The surface covered by this nanobody was a largely helical face of a DUF4258 domain-containing protein, where hydrophobic side chains lay among polar and charged ones. All structures here were computed, and every statement about binding rests on a prediction for the interface, not on a measurement.

Target sequence: MNELTLEQIISLATNTANIVMSAHANKQCLKREINAEDILETLLKGSIIEQYPTDFPFPSCLMLGFTSKHKPMHVCCAIGDNKLWIITAYYPTEEKWESDYKTRKAVKNNDLFIL

Starting nanobody: EVQLLESGGGEVQPGGSLRLSCAASGFTFSSYYMSWYRQAPGKQREWVSIILTDGTTKYAESVKGRFTISRDNAKNTLYLQMSSLRAEDTAVYYCARLGTENRATQILFYQYWGQGTLVTVKP

Predicted complex (target, then binder):
């Protein structure tokens, strides 16, 4: 299985030289006013809530964490070339997520491709 | 200025114990995640353990059950209690403070390192 583990993520995240943010990820996180400490805390304390084993070029996952103010955070990351790649980060809302922030809300009847 | 000063290294027999200390100054110690790393000759520096601000601890699989990280915020000191030491634990051990920074054009993740303390487990 090309699934990521918490041990892999923590092992890479604890040496910050292994964390890579693309120019796109940086731009989106700055636009969203993401606190960099929240990303790190999610990587170190969070849980994996979705796996994307077929993602290209590297398998990726979605992590859920909570900030010190109990606000939910999602971090999407990939592991490849001995690096932890931050693909995106955001503070999820209940528009698309159940109140546990790990279960996607049911799609409308005419949206057949949303999982 | 940030300073991290490790101590407590030395020679020990297999199965022995050591307690490492890291005296911190120049920052609000209780507000930062603190970690231990080690580097054996000819190898890359590898993570050993981390303690978060709320006391949560994590360990590399190779040291689980043998090493215990702790902190004393009143003394600005980080500790690593090592037991059941093995030859493969021989390394220079480094204390580190993990930090982040939101700059105008980028998010940075970085560490401040101590100078290290040598632990030698005789074969």
């Amino acid at each position: 299985m090309n699934e990521l583990t918490l041990e892999q993520i923590i092992s890479l995240a604890t040496n910050t030289a292994n964390i890579v943010m693309s120019a796109h990820a940086n731009k989106q996180c700055l636009k969203r006013e993401i606190n960099a400490e929240d990303i790190l805390e999610t990587l170190l304390k969070g849980s994996i809530i979705e796996q994307y084993p077929t993602d290209f070029p590297f398998p990726s996952c979605l992590m859920l964490g909570f900030t010190s103010k109990h606000k939910p955070m999602h971090v999407c990351c990939a592991i490849g070339d001995n690096k932890l790649w931050i693909i995106t980060a955001y503070y999820p809302t209940e528009e698309k997520w159940e109140s546990d922030y790990k279960t996607r809300k049911a799609v409308k009847n005419n949206d057949l491709f949303i999982l | 200025e940030v300073q991290l000063l490790e101590s407590g290294g030395g020679e020990v027999q297999p199965g022995g114990s050591l307690r490492l200390s890291c005296a911190a100054s120049g920052f609000t110690f209780s507000s930062y995640y603190m970690s231990w790393y080690r580097q054996a000759p000819g190898k890359q520096r590898e993570w050993v353990s981390i303690i978060l601000t709320d006391g949560t601890t994590k360990y590399a699989e190779s040291v689980k059950g043998r090493f215990t990280i702790s902190r004393d915020n009143a003394k600005n000191t980080l500790y690593l209690q090592m037991s059941s030491l093995r030859a493969e634990d021989t390394a220079v051990y480094y204390c580190a403070r993990l930090g982040t920074e939101n700059r105008a054009t980028q998010i940075l993740f970085y560490q401040y390192w101590g100078q290290g303390t040598l632990v030698t487990v005789k074969p």

Residues are numbered sequentially along each chain, not by an antibody scheme. In the starting model, the binder's framework residues Tyr37 and Trp47 lay along the target stretch from Ile10 to Asn15. Its Tyr33 in CDR1 met target Leu40 and Leu44, while CDR2 reached Ile10, Thr14, Leu44 and Lys45. CDR3 covered target residues between Asn15 and Leu40. Each round tested one edit on the best design so far, called the reference.

Round 1 tested p.Thr100Ile in CDR3, and the predicted outcome was a large loss of affinity. Threonine had rested against target Ala36, Glu37 and Leu40 and hydrogen-bonded to the Glu37 backbone. The variant could not be placed reliably on the target. Isoleucine keeps the branching close to the backbone but lacks the hydroxyl, and may have offered nothing to replace that bond.

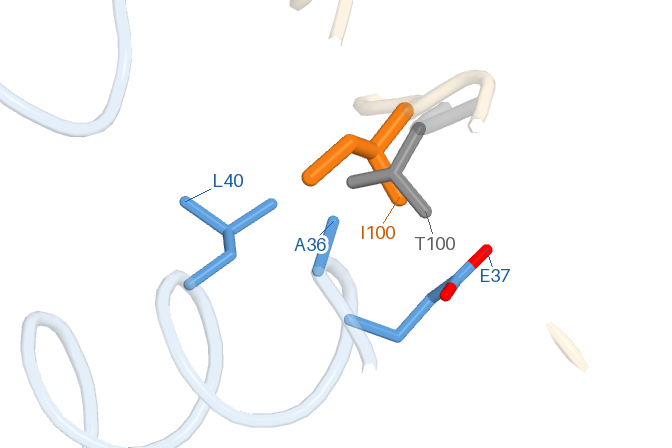
Close-up of p.Thr100Ile, with the old side chain in gray, the new one in orange and target Ala36, Glu37 and Leu40 in blue. Dashes in these pictures mark polar contacts in a single prediction; the text goes by what most predictions agree on, which may be fewer bonds.

In round 2, the affinity of the p.Thr100Tyr variant was estimated to be far higher than that of the reference. Tyrosine gave up the bond to the target's Glu37 backbone but still covered Ala36, Glu37 and Leu40, a patch that its broad ring plausibly fitted better. Binder Tyr33 gained a hydrogen bond to target Glu41, binder Lys58 bonded to the target's Leu44 backbone, and binder Leu98 met target Thr16.

Binder Glu61 also no longer sat near the like-charged target Glu7, although backbone-mediated bonds from binder Asn102 to target Ile34 and from binder Phe109 to target Thr16 were lost. The benefit may therefore have been spread across the interface. This variant became the reference.

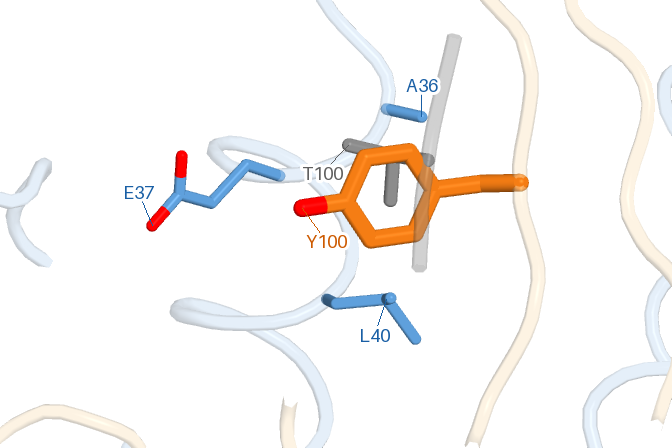
Close-up of p.Thr100Tyr with target Ala36, Glu37 and Leu40.

Round 3 examined p.Gln106Thr in CDR3, which diminished predicted binding. Glutamine had only grazed target Asn26 and Leu30, whereas threonine formed a hydrogen bond to Asn26. Binder Glu61, however, again approached target Glu7, and repulsion between these acidic side chains may have outweighed the new bond. The edit was dropped.

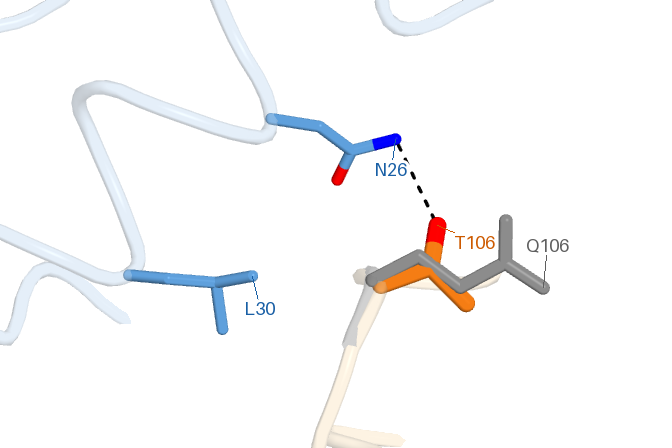
Close-up of p.Gln106Thr with target Asn26 and Leu30.

After p.Asn102Ala in round 4, the computed affinity was much lower. This CDR3 asparagine had lain against target Asn35 and hydrogen-bonded to the Ala36 backbone. The variant yielded no dependable model of the complex and was set aside. A methyl group cannot make that bond, so the amide may have helped to anchor the loop.

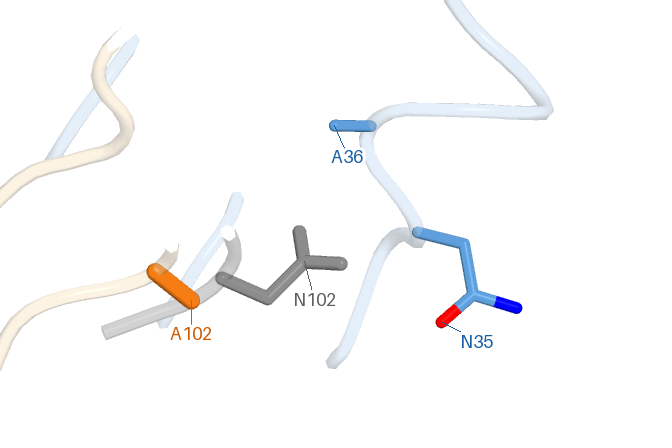
Close-up of p.Asn102Ala with target Asn35 and Ala36.

Round 5 set p.Gly99Pro against the reference, and the variant was predicted to bind far more weakly. The backbone of this CDR3 glycine had hydrogen-bonded to target Thr16. With proline, the binder's placement was uncertain. Proline lacks a backbone NH and restricts the chain's conformation, and either property could have disturbed the loop. Glycine was retained.

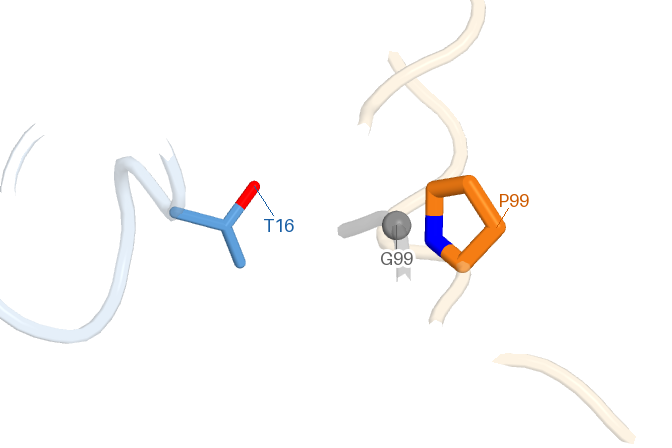
Close-up of p.Gly99Pro with target Thr16.

In round 6, p.Tyr110Thr in CDR3 hindered modelled binding and was not kept. Both residues made a backbone hydrogen bond to target Thr16, and no other contact changed. The contacts therefore did not explain the decline.

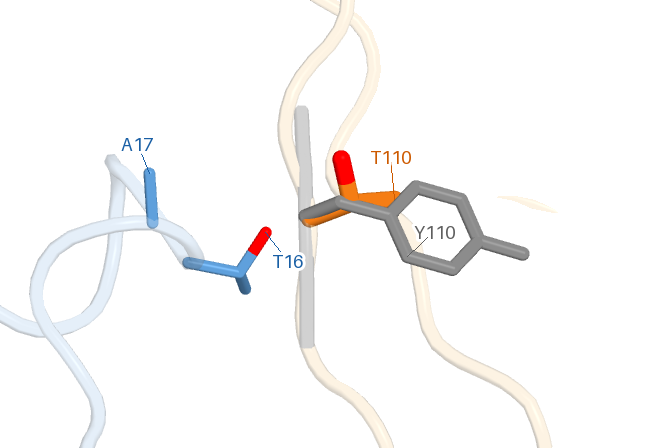
Close-up of p.Tyr110Thr with target Thr16 and Ala17.

Round 7 tested p.Asp54Val in CDR2, with a large loss of affinity as the predicted outcome. Aspartate had formed a salt bridge with target Lys45, and no convincing bound arrangement emerged for the variant. Valine cannot pair with a lysine's charge, which was a likely cause. The reference stood.

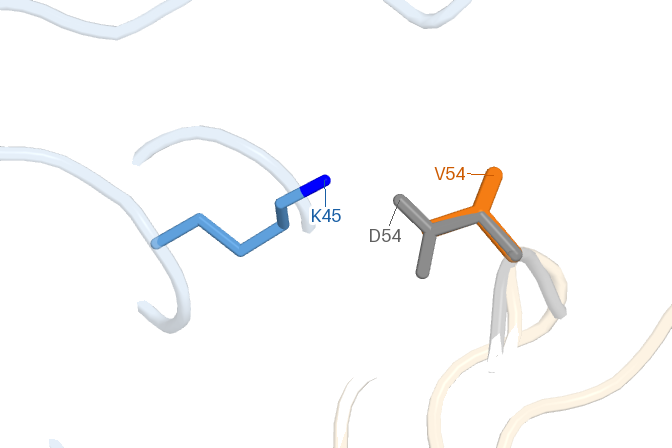
Close-up of p.Asp54Val with target Lys45, the variant laid onto the earlier design's pose.

The affinity of the round 8 variant, p.Ala104Gly, was estimated to be far below that of the reference. Either residue at this CDR3 position only brushed target Leu30. Binder Thr105 gained contact with that leucine, while binder Phe109 lost contact with target Leu40. Glycine may have loosened the loop, but these modest changes did not readily account for so large a decline. Alanine stayed.

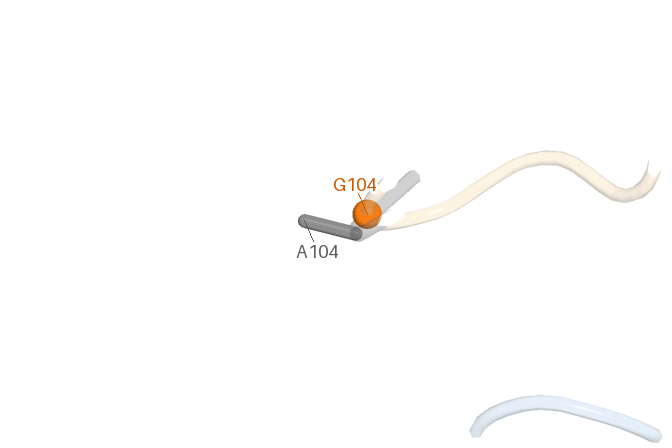
Close-up of p.Ala104Gly, with no target residue near enough to be drawn.

Round 9 examined p.Ser35Lys in CDR1, and predicted binding was greatly diminished. Serine had made only marginal contact with target Thr14, and the variant had no well-defined position on the target. A long, charged side chain probably could not be accommodated in the space serine had occupied. The edit was discarded.

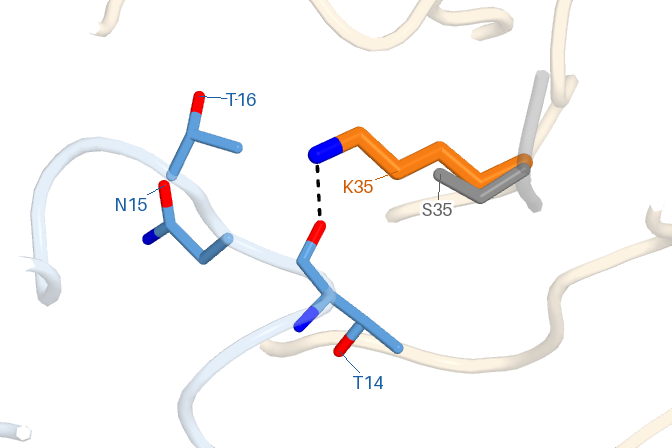
Close-up of p.Ser35Lys with target Thr14, Asn15 and Thr16.

After p.Thr53Lys in round 10, the expected affinity was higher. This CDR2 threonine had made no consistent contact with the target, whereas the longer lysine just reached target Glu37. Attraction between opposite charges could have contributed even with so light a contact. The new reference carried both Lys53 and Tyr100.

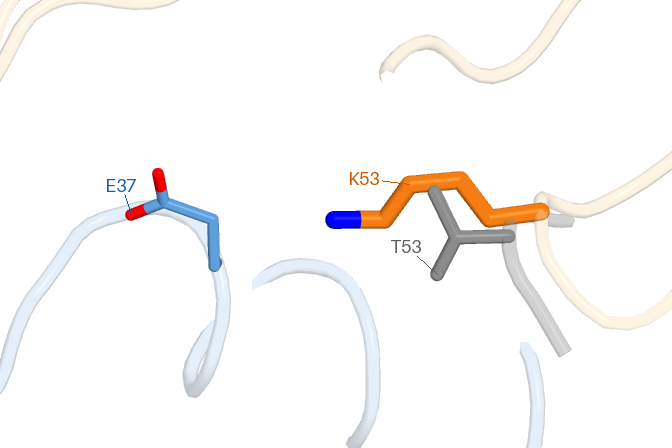
Close-up of p.Thr53Lys with target Glu37.

Round 11 compared p.Phe109Val in CDR3 with the reference, and the variant was modelled as a much weaker binder. Phenylalanine had nestled among target Thr16, Ile19, Met21, Ala36 and Leu40, whereas valine reached only Asn15 and Thr16. The binder shifted, and its Tyr37 lost packing against target Thr14 and Asn15, along with a bond to the Asn15 backbone.

A new backbone bond between binder Thr105 and target Met21, and contact between binder Ile107 and target Ile19, did not compensate. Valine appeared too small for this mostly hydrophobic site, and phenylalanine was retained.

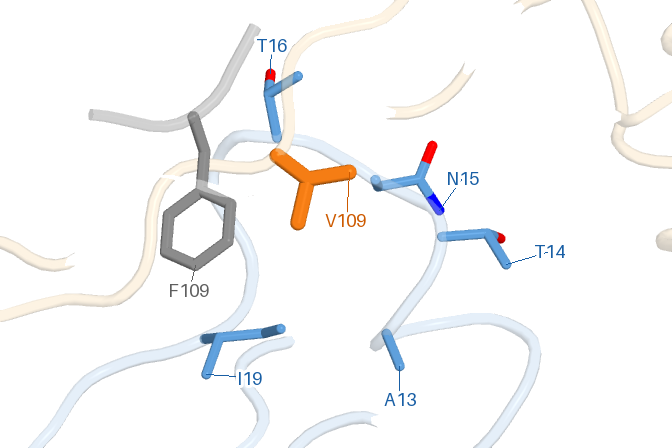
Close-up of p.Phe109Val with target Ala13, Thr14, Asn15, Thr16 and Ile19, the old binder laid onto the new pose.

In round 12, p.Leu98Ala at the base of CDR3 helped predicted binding. Leucine had pressed against target Thr14 and Thr16, while alanine only skimmed Thr16 and Leu40. Packing was lost between binder Tyr37 and target Thr14 and between binder Phe109 and target Leu40, and binder Asp54 came near the like-charged target Glu41. These contacts did not explain the gain, although relief of crowding was one possibility. Ala98 joined Lys53 and Tyr100 in the reference.

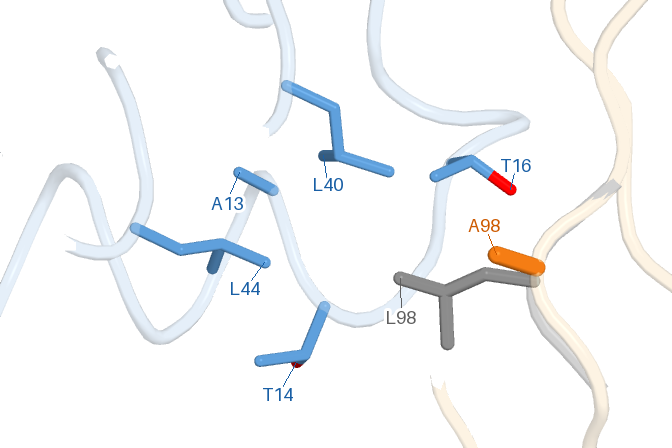
Close-up of p.Leu98Ala with target Ala13, Thr14, Thr16, Leu40 and Leu44.

For p.Tyr100Lys in round 13, the predicted outcome was a large loss of affinity. Lysine kept contact with target Ala36 and Glu37 and formed a salt bridge with the latter, and binder Asp54 no longer lay near target Glu41. Unlike tyrosine, however, it did not cover target Leu40. Aromatic packing seemed to matter more here than charge pairing, and tyrosine stayed.

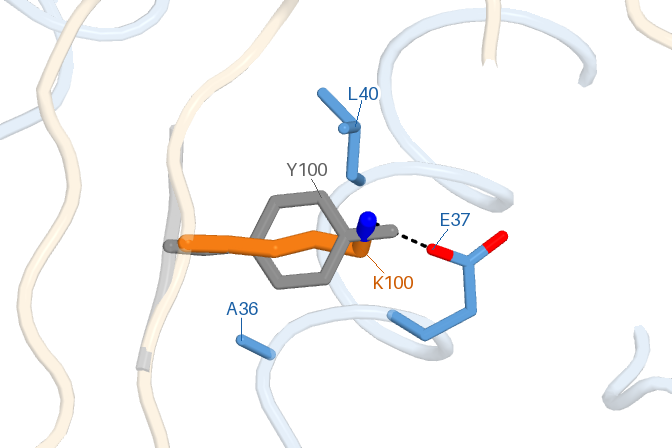
Close-up of p.Tyr100Lys with target Ala36, Glu37 and Leu40.

In round 14, p.Tyr100Thr restored the starting residue, and affinity was estimated to be far lower than that of the reference. Threonine still touched target Ala36, Glu37 and Leu40, but binder Lys58 lost its bond to the target's Leu44 backbone, and binder Gly99 its bond to target Thr16.

Other changes, including bonds from binder Asn102 and Thr105 to target Ile34 and Asn26 respectively, did not make up the difference. As in round 2, the ring appeared to influence how the whole binder sat. The reversion was not adopted.

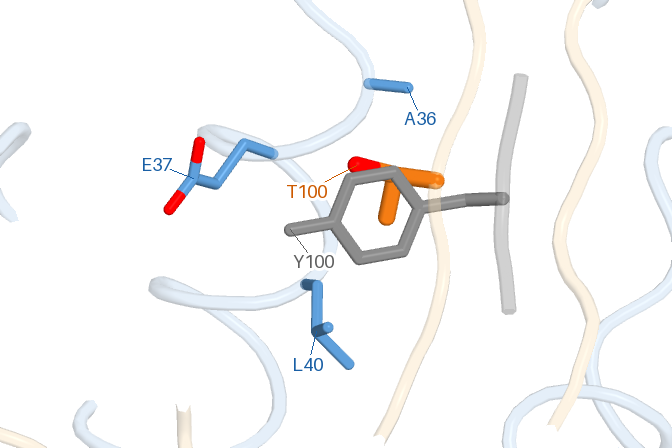
Close-up of p.Tyr100Thr with target Ala36, Glu37 and Leu40.

Round 15 examined the reversion p.Lys53Thr, which sharply diminished computed binding. In the reference, Lys53 by now lay against target Glu37 and formed a salt bridge with it, whereas threonine made no lasting contact. The binder shifted, separating its Asp54 from target Glu41 but breaking the bond between its Lys58 and the target's Leu44 backbone. This supported a role for the charge pair in positioning CDR2, and lysine was kept.

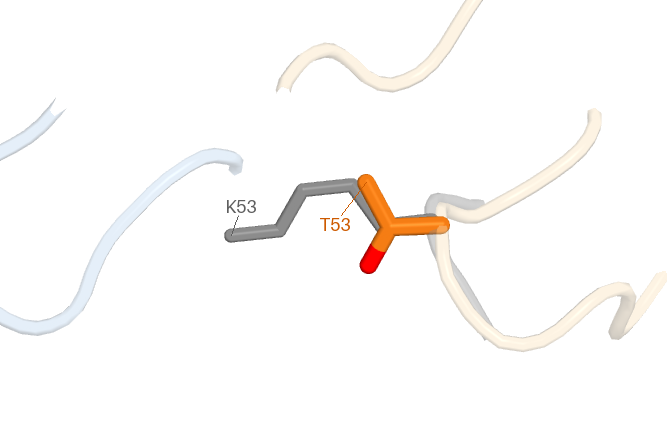
Close-up of p.Lys53Thr, the old binder laid onto the new pose, with no target residue near enough to be drawn.

Round 16 set p.Lys58Asp in CDR2 against the reference, and the variant was predicted to bind far more weakly. Lysine had rested on target Ile10 and hydrogen-bonded to the Leu44 backbone. The variant could not be positioned with confidence and was rejected. Aspartate is short and cannot ordinarily donate a hydrogen bond to a backbone carbonyl, so it probably served neither function.

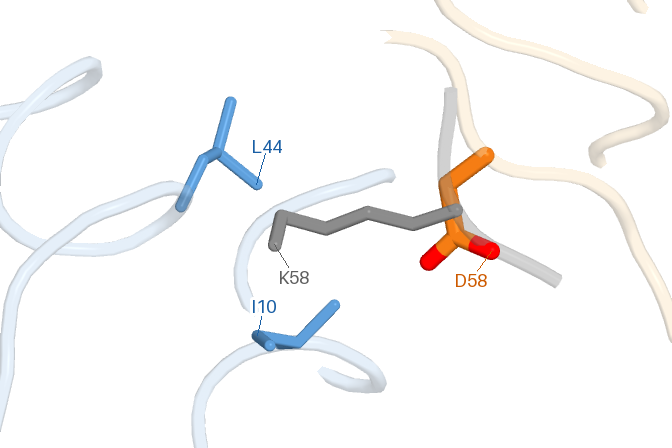
Close-up of p.Lys58Asp with target Ile10 and Leu44.

The best design overall was p.Thr53Lys + p.Leu98Ala + p.Thr100Tyr, reached in round 12. Its interface was modelled with confidence, and its predicted binding was far better than that of the starting nanobody.

Final sequence: EVQLLESGGGEVQPGGSLRLSCAASGFTFSSYYMSWYRQAPGKQREWVSIILKDGTTKYAESVKGRFTISRDNAKNTLYLQMSSLRAEDTAVYYCARAGYENRATQILFYQYWGQGTLVTVKP

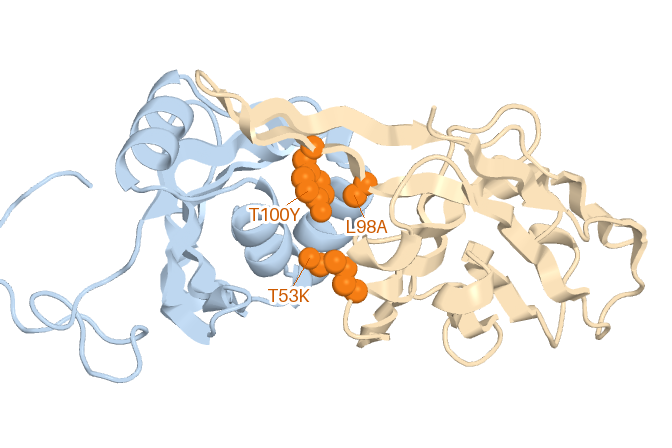
The whole final complex, with the target in pale blue, the binder in pale orange and the side chains that differ from the start as orange spheres.

Taken together, the predictions favored aromatic CDR3 side chains over the target's hydrophobic surface: binder Tyr100 across target Ala36, Glu37 and Leu40, and binder Phe109 against target Ile19 and Met21. In CDR2 they favored complementary charges, with Lys53 facing target Glu37 and Asp54 facing target Lys45, as well as the long Lys58 reaching the target's Leu44 backbone. The binder also fared best with a hydrogen-bonding amide at position 102 and small residues at 35, 98 and 99. Its Tyr33, Tyr37, Trp47, Ile50, Leu52, Ile107 and Gln111 supplied the rest of the interface but were never varied.

The predictions disfavored isoleucine, threonine or lysine at binder position 100, a small side chain at 109, proline at 99, lysine at 35 and removal of the CDR2 charges. They also favored leaving binder Ala104, Gln106 and Tyr110 in place, since replacing each lowered the expected affinity even though these side chains made little contact with the target.